User: The target is a DinB family protein from a Chloroflexota bacterium.

Its sequence is: MTGKDLLNMQLAGSFNMLRDRLETVSDREWTTRNIPSTSLLGFTFWHGARIIDWGIHCAIRGVPEIADRPEWRRLRADELAYGAGITSEEADEVARSVSREDVAGYLDAIKEPALRWLGDRTDADLDHVPDLEGHQRVKPRYLTPAVWEEVSDLAGRPAWQILARPCVSHIRVHAGEIDILLQSLRQ

The starting design, a 68-residue minibinder, is: MTLEEAFELFEKAKDELIKQGVIDPNSDADIQAYYDHHVYLMSLPDFGKFTVDDVVSKYKRHVELSNQ

Modelled complex:
Amino acid sequence: MTGKDLLNMQLAGSFNMLRDRLETVSDREWTTRNIPSTSLLGFTFWHGARIIDWGIHCAIRGVPEIADRPEWRRLRADELAYGAGITSEEADEVARSVSREDVAGYLDAIKEPALRWLGDRTDADLDHVPDLEGHQRVKPRYLTPAVWEEVSDLAGRPAWQILARPCVSHIRVHAGEIDILLQSLRQ
Amino acid sequence: MTLEEAFELFEKAKDELIKQGVIDPNSDADIQAYYDHHVYLMSLPDFGKFTVDDVVSKYKRHVELSNQ
């Protein structure tokens, strides 16, 4: 087993953690807030899917995200990025306008190309330092201070570190957040 | 640090944690928890300076906190 093989297993785990939890969430729970200052579950699932798509396709590879396809226009990637630098009102509107089924389909659409791409890499391929800042120029929103400051510390890092943070470690934080929110809603 | 070097670091630390009885090599849950934690460590800006002893110490602390 190589370091890439392990990262591939962990990336598959990110998809499974979101997808398995998403299957348990009702439409009512998707937009219900029990704790006044927290995100709606619909936003958190959308953000998790968006950050994986951004991290692999935009940040590392410099190719169009799955969200750029016409069938995913309602994800509003151009206007909202991956959820950085948006207002609470904008985040709540994501949960109201993007369904559980939309996020499930979007996750499924990201998963196969992402895991195939990573599966075809070697450890040496992942030592490459992508032009992270240059790749953000595809969307003006990505280079606004509020969005860029969330990820600018990834500049100069190899692809394996960029993969490890937004696409793996960050998703585990959101899985834990989802579990706490669901526990609150279900008592 | 290269990804190959990072993986070798984690495998050496895993072997030491097994020797100390922190990780049961026959427990899929123990192995998975270890791999989840080292991806978190890989995300840290100072990861390139970590030794085997650093990884071992950080994982033991993580396990202690998880059991409280």
């Amino acid at each position: 087993m190589t370091g890439k093989d392990l990262l591939n297993m962990q990336l598959a785990g990110s998809f499974n953690m979101l997808r398995d939890r998403l299957e348990t969430v009702s439409d009512r729970e998707w937009t219900t807030r029990n704790i006044p200052s927290t995100s709606l579950l619909g936003f958190t699932f959308w953000h998790g899917a968006r950050i994986i798509d951004w991290g692999i396709h935009c940040a590392i590879r410099g190719v169009p995200e799955i969200a750029d396809r016409p069938e995913w226009r309602r994800l509003r990637a151009d206007e909202l990025a991956y959820g950085a630098g948006i207002t609470s009102e904008e985040a709540d509107e994501v949960a109201r306008s993007v369904s559980r089924e939309d996020v499930a389909g979007y996750l499924d659409a990201i998963k196969e190309p992402a895991l195939r791409w990573l599966g075809d890499r070697t450890d040496a391929d992942l030592d490459h330092v992508p032009d992270l800042e240059g790749h953000q120029r595809v969307k003006p929103r990505y280079l606004t201070p509020a969005v860029w400051e969330e990820v600018s510390d990834l500049a100069g890092r190899p692809a394996w570190q960029i993969l490890a943070r937004p696409c793996v470690s960050h998703i585990r934080v959101h899985a834990g957040e989802i579990d706490i929110l669901l526990q609150s809603l279900r008592q | 640090m290269t990804l190959e070097e990072a993986f070798e670091l984690f495998e050496k630390a895993k072997d030491e944690l097994i020797k100390q009885g922190v990780i049961d090599p026959n427990s899929d849950a123990d192995i998975q928890a270890y791999y989840d934690h080292h991806v978190y460590l890989m995300s840290l800006p100072d990861f390139g300076k970590f030794t085997v002893d650093d990884v071992v110490s950080k994982y033991k602390r993580h396990v202690e906190l998880s059991n409280q």

What site does it cover?

Model: A mostly helical surface. Binder L3 and F7, in helix 1, lie against the target's N-terminal region, with L3 also reaching target L126 and W160. Binder helix 2 covers target L6, L7, A164 and V168, bordered by polar Q10, Q161 and R172. All structures and binding outcomes here are computed rather than measured.

User: The starting design is the reference, meaning the best so far. What does L3W do in round 1?

Model: Binder L3 nestles among target G3, K4, L7, D123, L126 and W160, with a backbone hydrogen bond to D127. Tryptophan is predicted to weaken binding, so leucine stays. The ring keeps those neighbours except K4 and hydrogen bonds to the target G3 backbone, but binder D36 loses its bond to target Q10. The extra bulk may shift helix 2.

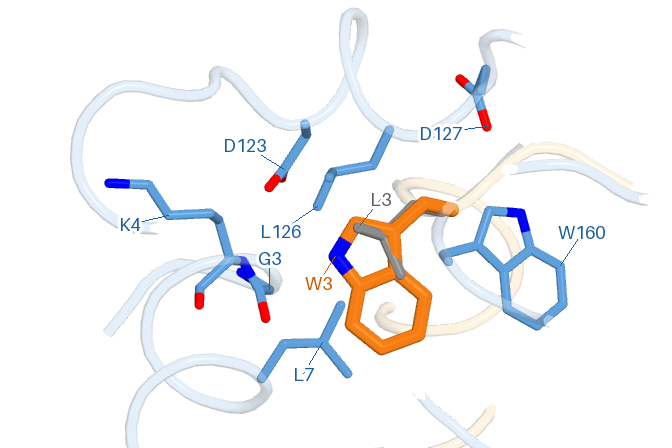
Binder L3W, with the old side chain gray and the new one orange, among target G3, K4, L7, D123, L126, D127 and W160 in blue. The close-ups each come from a single predicted structure, whose polar contacts are dashed; the description keeps to bonds found in a majority of the models.

User: What about Y35I in round 2?

Model: Binder Y35, in helix 2, rests on target M1 and L6. The modelled interface improves, and this becomes the reference. Isoleucine keeps both partners, while binder V39 gains target L6 and binder F7 leaves target M1 and T2. A smaller hydrophobic residue may let the helix settle closer to L6.

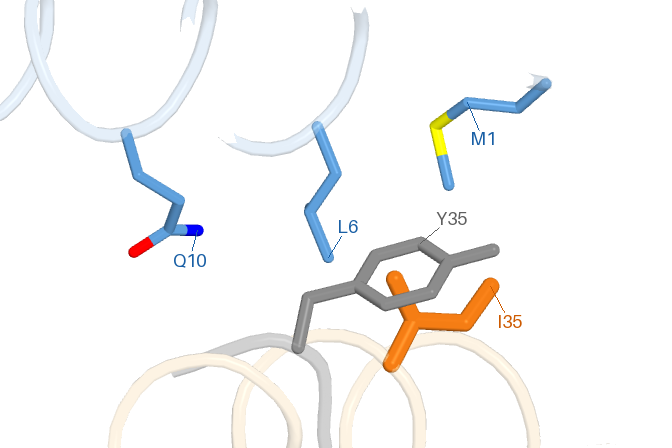
Binder Y35I beside target M1, L6 and Q10.

User: Round 3 pairs L3Y with L44I. What happens?

Model: Binder L3 sits between target L7, L126 and W160, while binder L44, in a loop, makes a backbone hydrogen bond to target Q161. Predicted binding is about the same, and neither edit is kept. Tyrosine adds a hydrogen bond to the target G3 backbone, and isoleucine preserves the Q161 bond. Both seem to fill the old roles, though their separate effects are unknown.

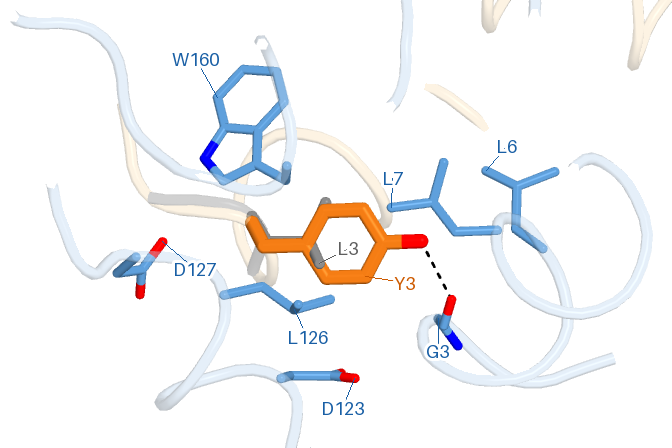
Binder L3Y among target G3, L6, L7, D123, L126, D127 and W160.

User: And Y40W in round 4?

Model: Binder Y40, in helix 2, only grazes target S169. The modelled interface deteriorates, so the edit is dropped. Tryptophan engages S169 no further, and binder F7 and I35 both lose target L6. The larger ring may disturb the binder's seating without adding packing of its own.

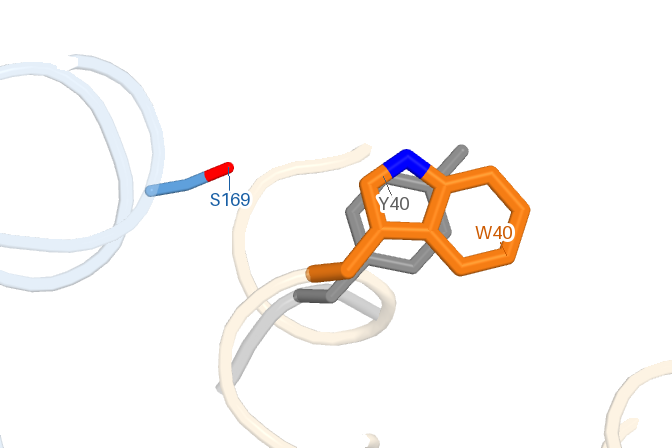
Binder Y40W near target S169.

User: How do T2F and L44H fare in round 5?

Model: Binder T2, in the opening loop, leans on target D127, and binder L44 has its backbone bond to target Q161. Together the edits are predicted to weaken binding, and both are discarded. Phenylalanine still meets D127, but histidine has no lasting contact with the target. Losing the Q161 bond could contribute, although neither edit is isolated.

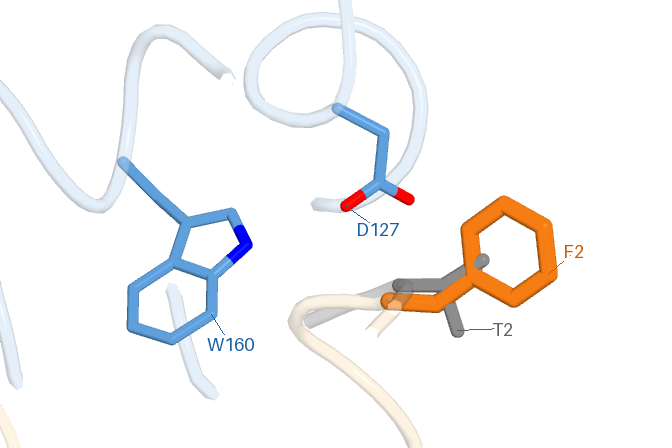
Binder T2F with target D127 and W160.

User: Round 6 is L44Y alone. What follows?

Model: Binder L44 contacts the target only through that Q161 bond. With tyrosine, the modelled interface deteriorates sharply, and the reference stands. The bond survives, yet binder V39 loses target L6 and L7, and binder I35 loses target M1. Local contacts do not explain so large a change; the ring may alter how the loop positions helix 2.

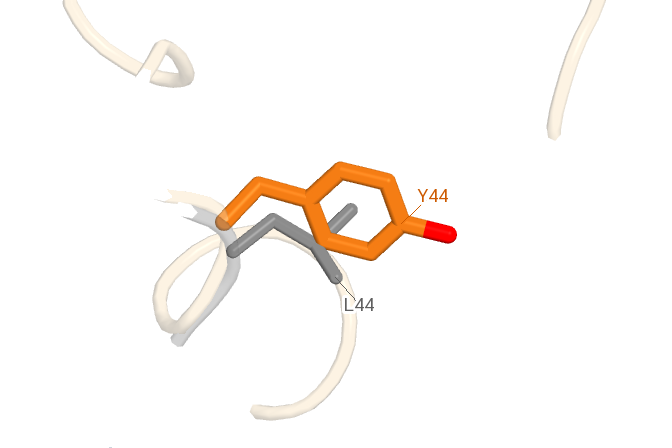
Binder L44Y, with no target residue near enough to draw.

User: What if round 7 combines L44Y with F47N?

Model: Binder L44 bonds to target Q161, and binder F47, also in a loop, lies against target W160. The pair is predicted to weaken binding and is not kept. Neither new residue holds a stable target contact, while binder M1 and A6 pick up W160. The setback is smaller than with L44Y alone, so it does not show that F47N itself is harmful.

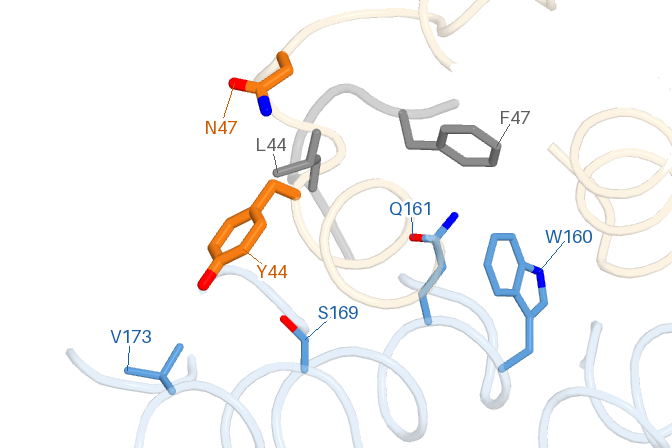
Binder L44Y and F47N with target W160, Q161, S169 and V173.

User: What does M1V do in round 8?

Model: The binder's own M1 just brushes target P158 and W160. Valine is predicted to strengthen binding and joins I35 in the reference. It packs against W160 and forms a backbone hydrogen bond with it, while binder F7 regains target M1 and T2. The short, branched side chain may help the terminus tuck against the tryptophan ring.

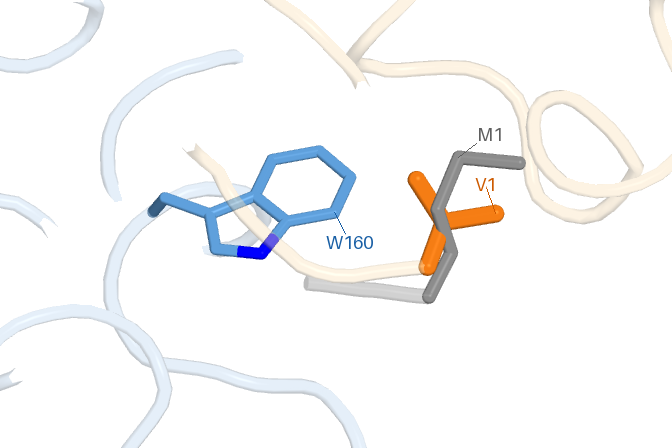
Binder M1V beside target W160.

User: And D36S in round 9?

Model: Binder D36, in helix 2, hydrogen bonds to target Q10. The modelled interface holds about level, so aspartate remains. Serine only skims target Q10 and R172, and binder Q32 also loses its bond to Q10. These bonds may bring little net benefit, perhaps because water can replace them.

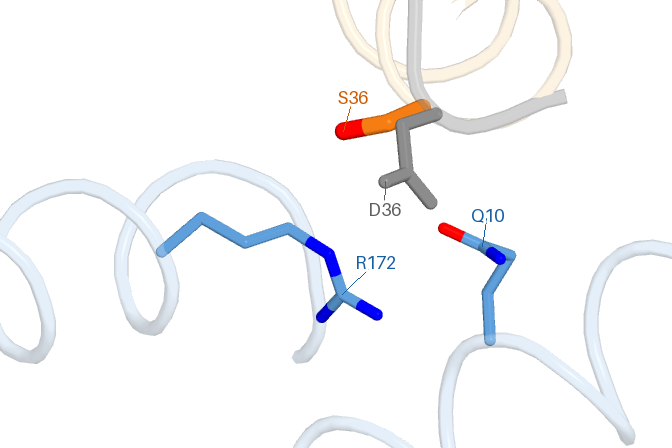
Binder D36S near target Q10 and R172.

User: Round 10 brings I35Y and H38F. How does that go?

Model: Binder I35 now touches target L6, M9 and Q10, while binder H38, a helical turn along, has no persistent target contact. The modelled interface improves, giving a reference with V1, F38 and the original Y35. Tyrosine covers target M1, L6 and M9, and F38 lightly touches L6. Binder F10 gains target M1 and binder V39 regains target L7, though binder V1 loosens from target W160.

The aromatic residues may organize a hydrophobic patch together. Isoleucine is favored at 35 in round 2, so the preference there may depend on its neighbours, but neither edit can take sole credit.

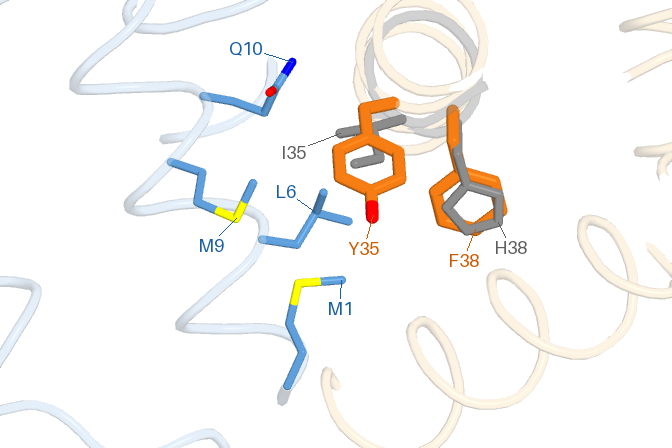
Binder I35Y and H38F with target M1, L6, M9 and Q10.

User: What comes of F7M and S43M in round 11?

Model: Binder F7 lies across target M1, T2, G3 and L6. Binder S43, in helix 2, meets target A164 and R165 and has a backbone hydrogen bond with R157. Predicted binding hardly changes, and the reference is retained. Both methionines keep the packing partners, though the R157 bond disappears. Flexible hydrophobic chains seem tolerable here, unless opposing effects cancel.

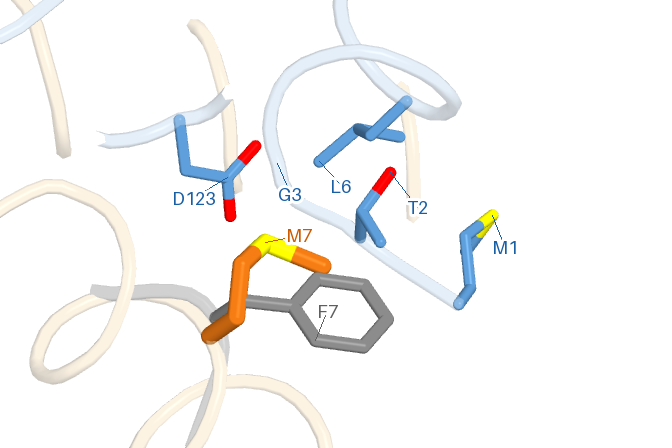
Binder F7M with target M1, T2, G3, L6 and D123.

User: How about M42S in round 12?

Model: Binder M42, in helix 2, spans target L7 and W160 and makes a backbone hydrogen bond to Q161. Serine is predicted to weaken binding, so methionine stays. The W160 and Q161 contacts persist, but L7 is lost, and binder F10 leaves target M1 and L6. Serine is probably too short and polar to fill this hydrophobic space.

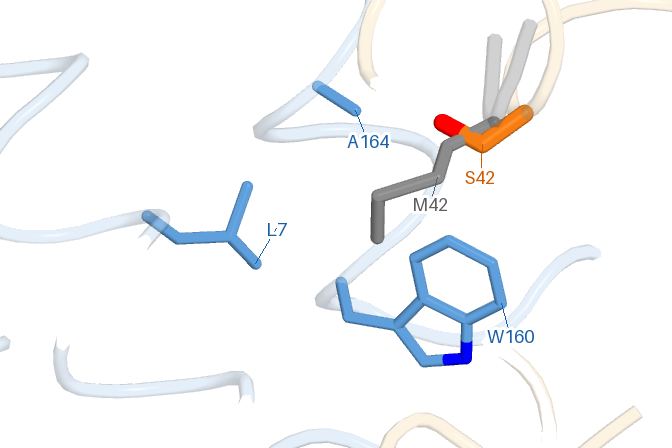
Binder M42S among target L7, W160 and A164.

User: Round 13 tries F38I. What is the result?

Model: Binder F38 makes only glancing contact with target L6. The modelled interface deteriorates greatly, and the edit is rejected. Isoleucine actually packs more fully against L6, but binder F10 loses target M1 and L6, and binder Y35 loses target M9. This suggests that the phenylalanine ring works indirectly, supporting the neighbours that meet the target.

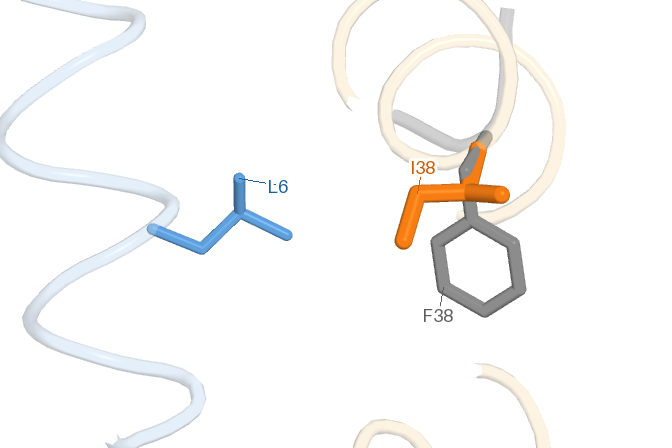
Binder F38I beside target L6.

User: What do V1M and D36S do in round 14?

Model: In this reference, binder V1 only brushes target W160, while binder D36 bonds to target Q10 and forms a salt bridge with R172. The modelled interface is about as good as before, and neither edit is carried forward. Methionine makes a backbone hydrogen bond to W160, and serine scarcely reaches Q10 or R172. The salt bridge appears dispensable, and valine's earlier advantage may depend on context.

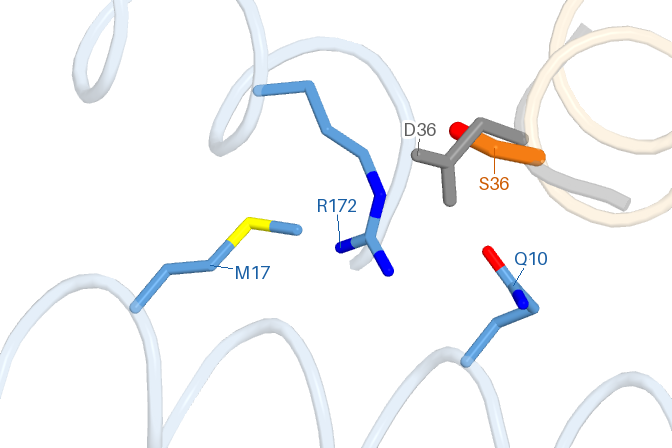
Binder D36S with target Q10, M17 and R172.

User: And D36S with Y40F in round 15?

Model: Binder D36 again engages target Q10 and R172, and binder Y40 grazes target S169. Predicted binding stays essentially level, leaving the reference unchanged. Serine now hydrogen bonds to R172, and phenylalanine grazes S169 as before. Neither the charge at 36 nor the hydroxyl at 40 seems essential.

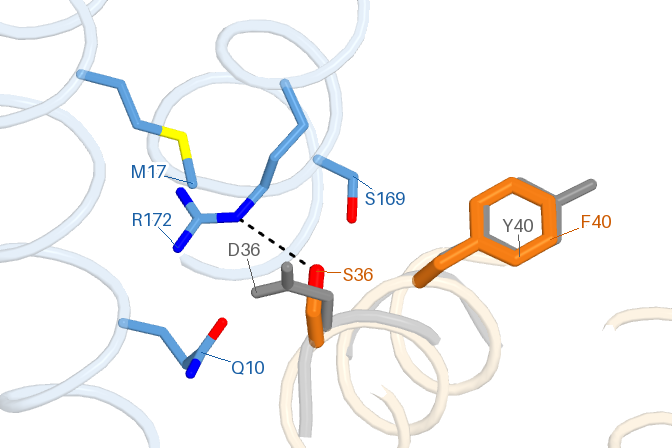
Binder D36S and Y40F with target Q10, M17, S169 and R172.

User: Which design is best overall?

Model: The reference from round 10. It differs from the start by M1V and H38F, since position 35 returns to tyrosine. Its modelled interface is far better than the starting one and is predicted with confidence.

Its sequence is: VTLEEAFELFEKAKDELIKQGVIDPNSDADIQAYYDHFVYLMSLPDFGKFTVDDVVSKYKRHVELSNQ

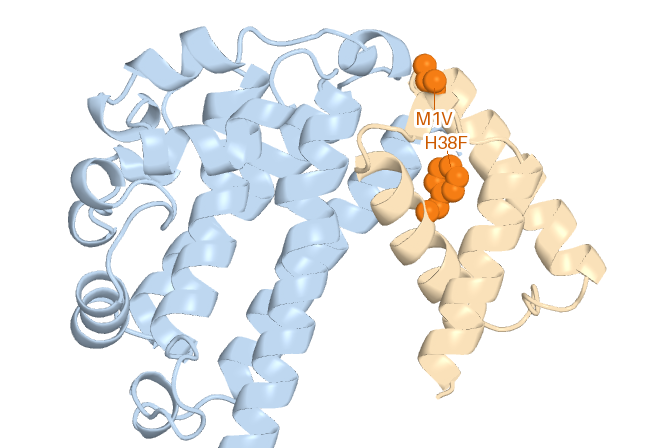
The whole final complex, with the target pale blue, the binder pale orange and the side chains changed by M1V and H38F as orange spheres.

User: What does this target want from a binder?

Model: The predictions favor well-fitted hydrophobic cover over two adjoining patches. Binder F7, F10 and Y35 cover target M1 and L6, apparently supported by an aromatic F38. Binder L3, M42 and F47 surround target W160, with leucine suiting position 3 and a long nonpolar chain suiting 42. Between them, binder V39 meets target L6, L7, A164 and V168. Valine at binder position 1 helps in at least one setting.

The polar edge looks more forgiving, as binder position 36 accepts aspartate or serine. The predictions argue against tryptophan at binder positions 3 and 40, serine at 42, and especially isoleucine at 38 and tyrosine at 44, where leucine is the safer choice. Those last two positions suggest that side chains with little target contact of their own can still govern how well the rest of the binder fits.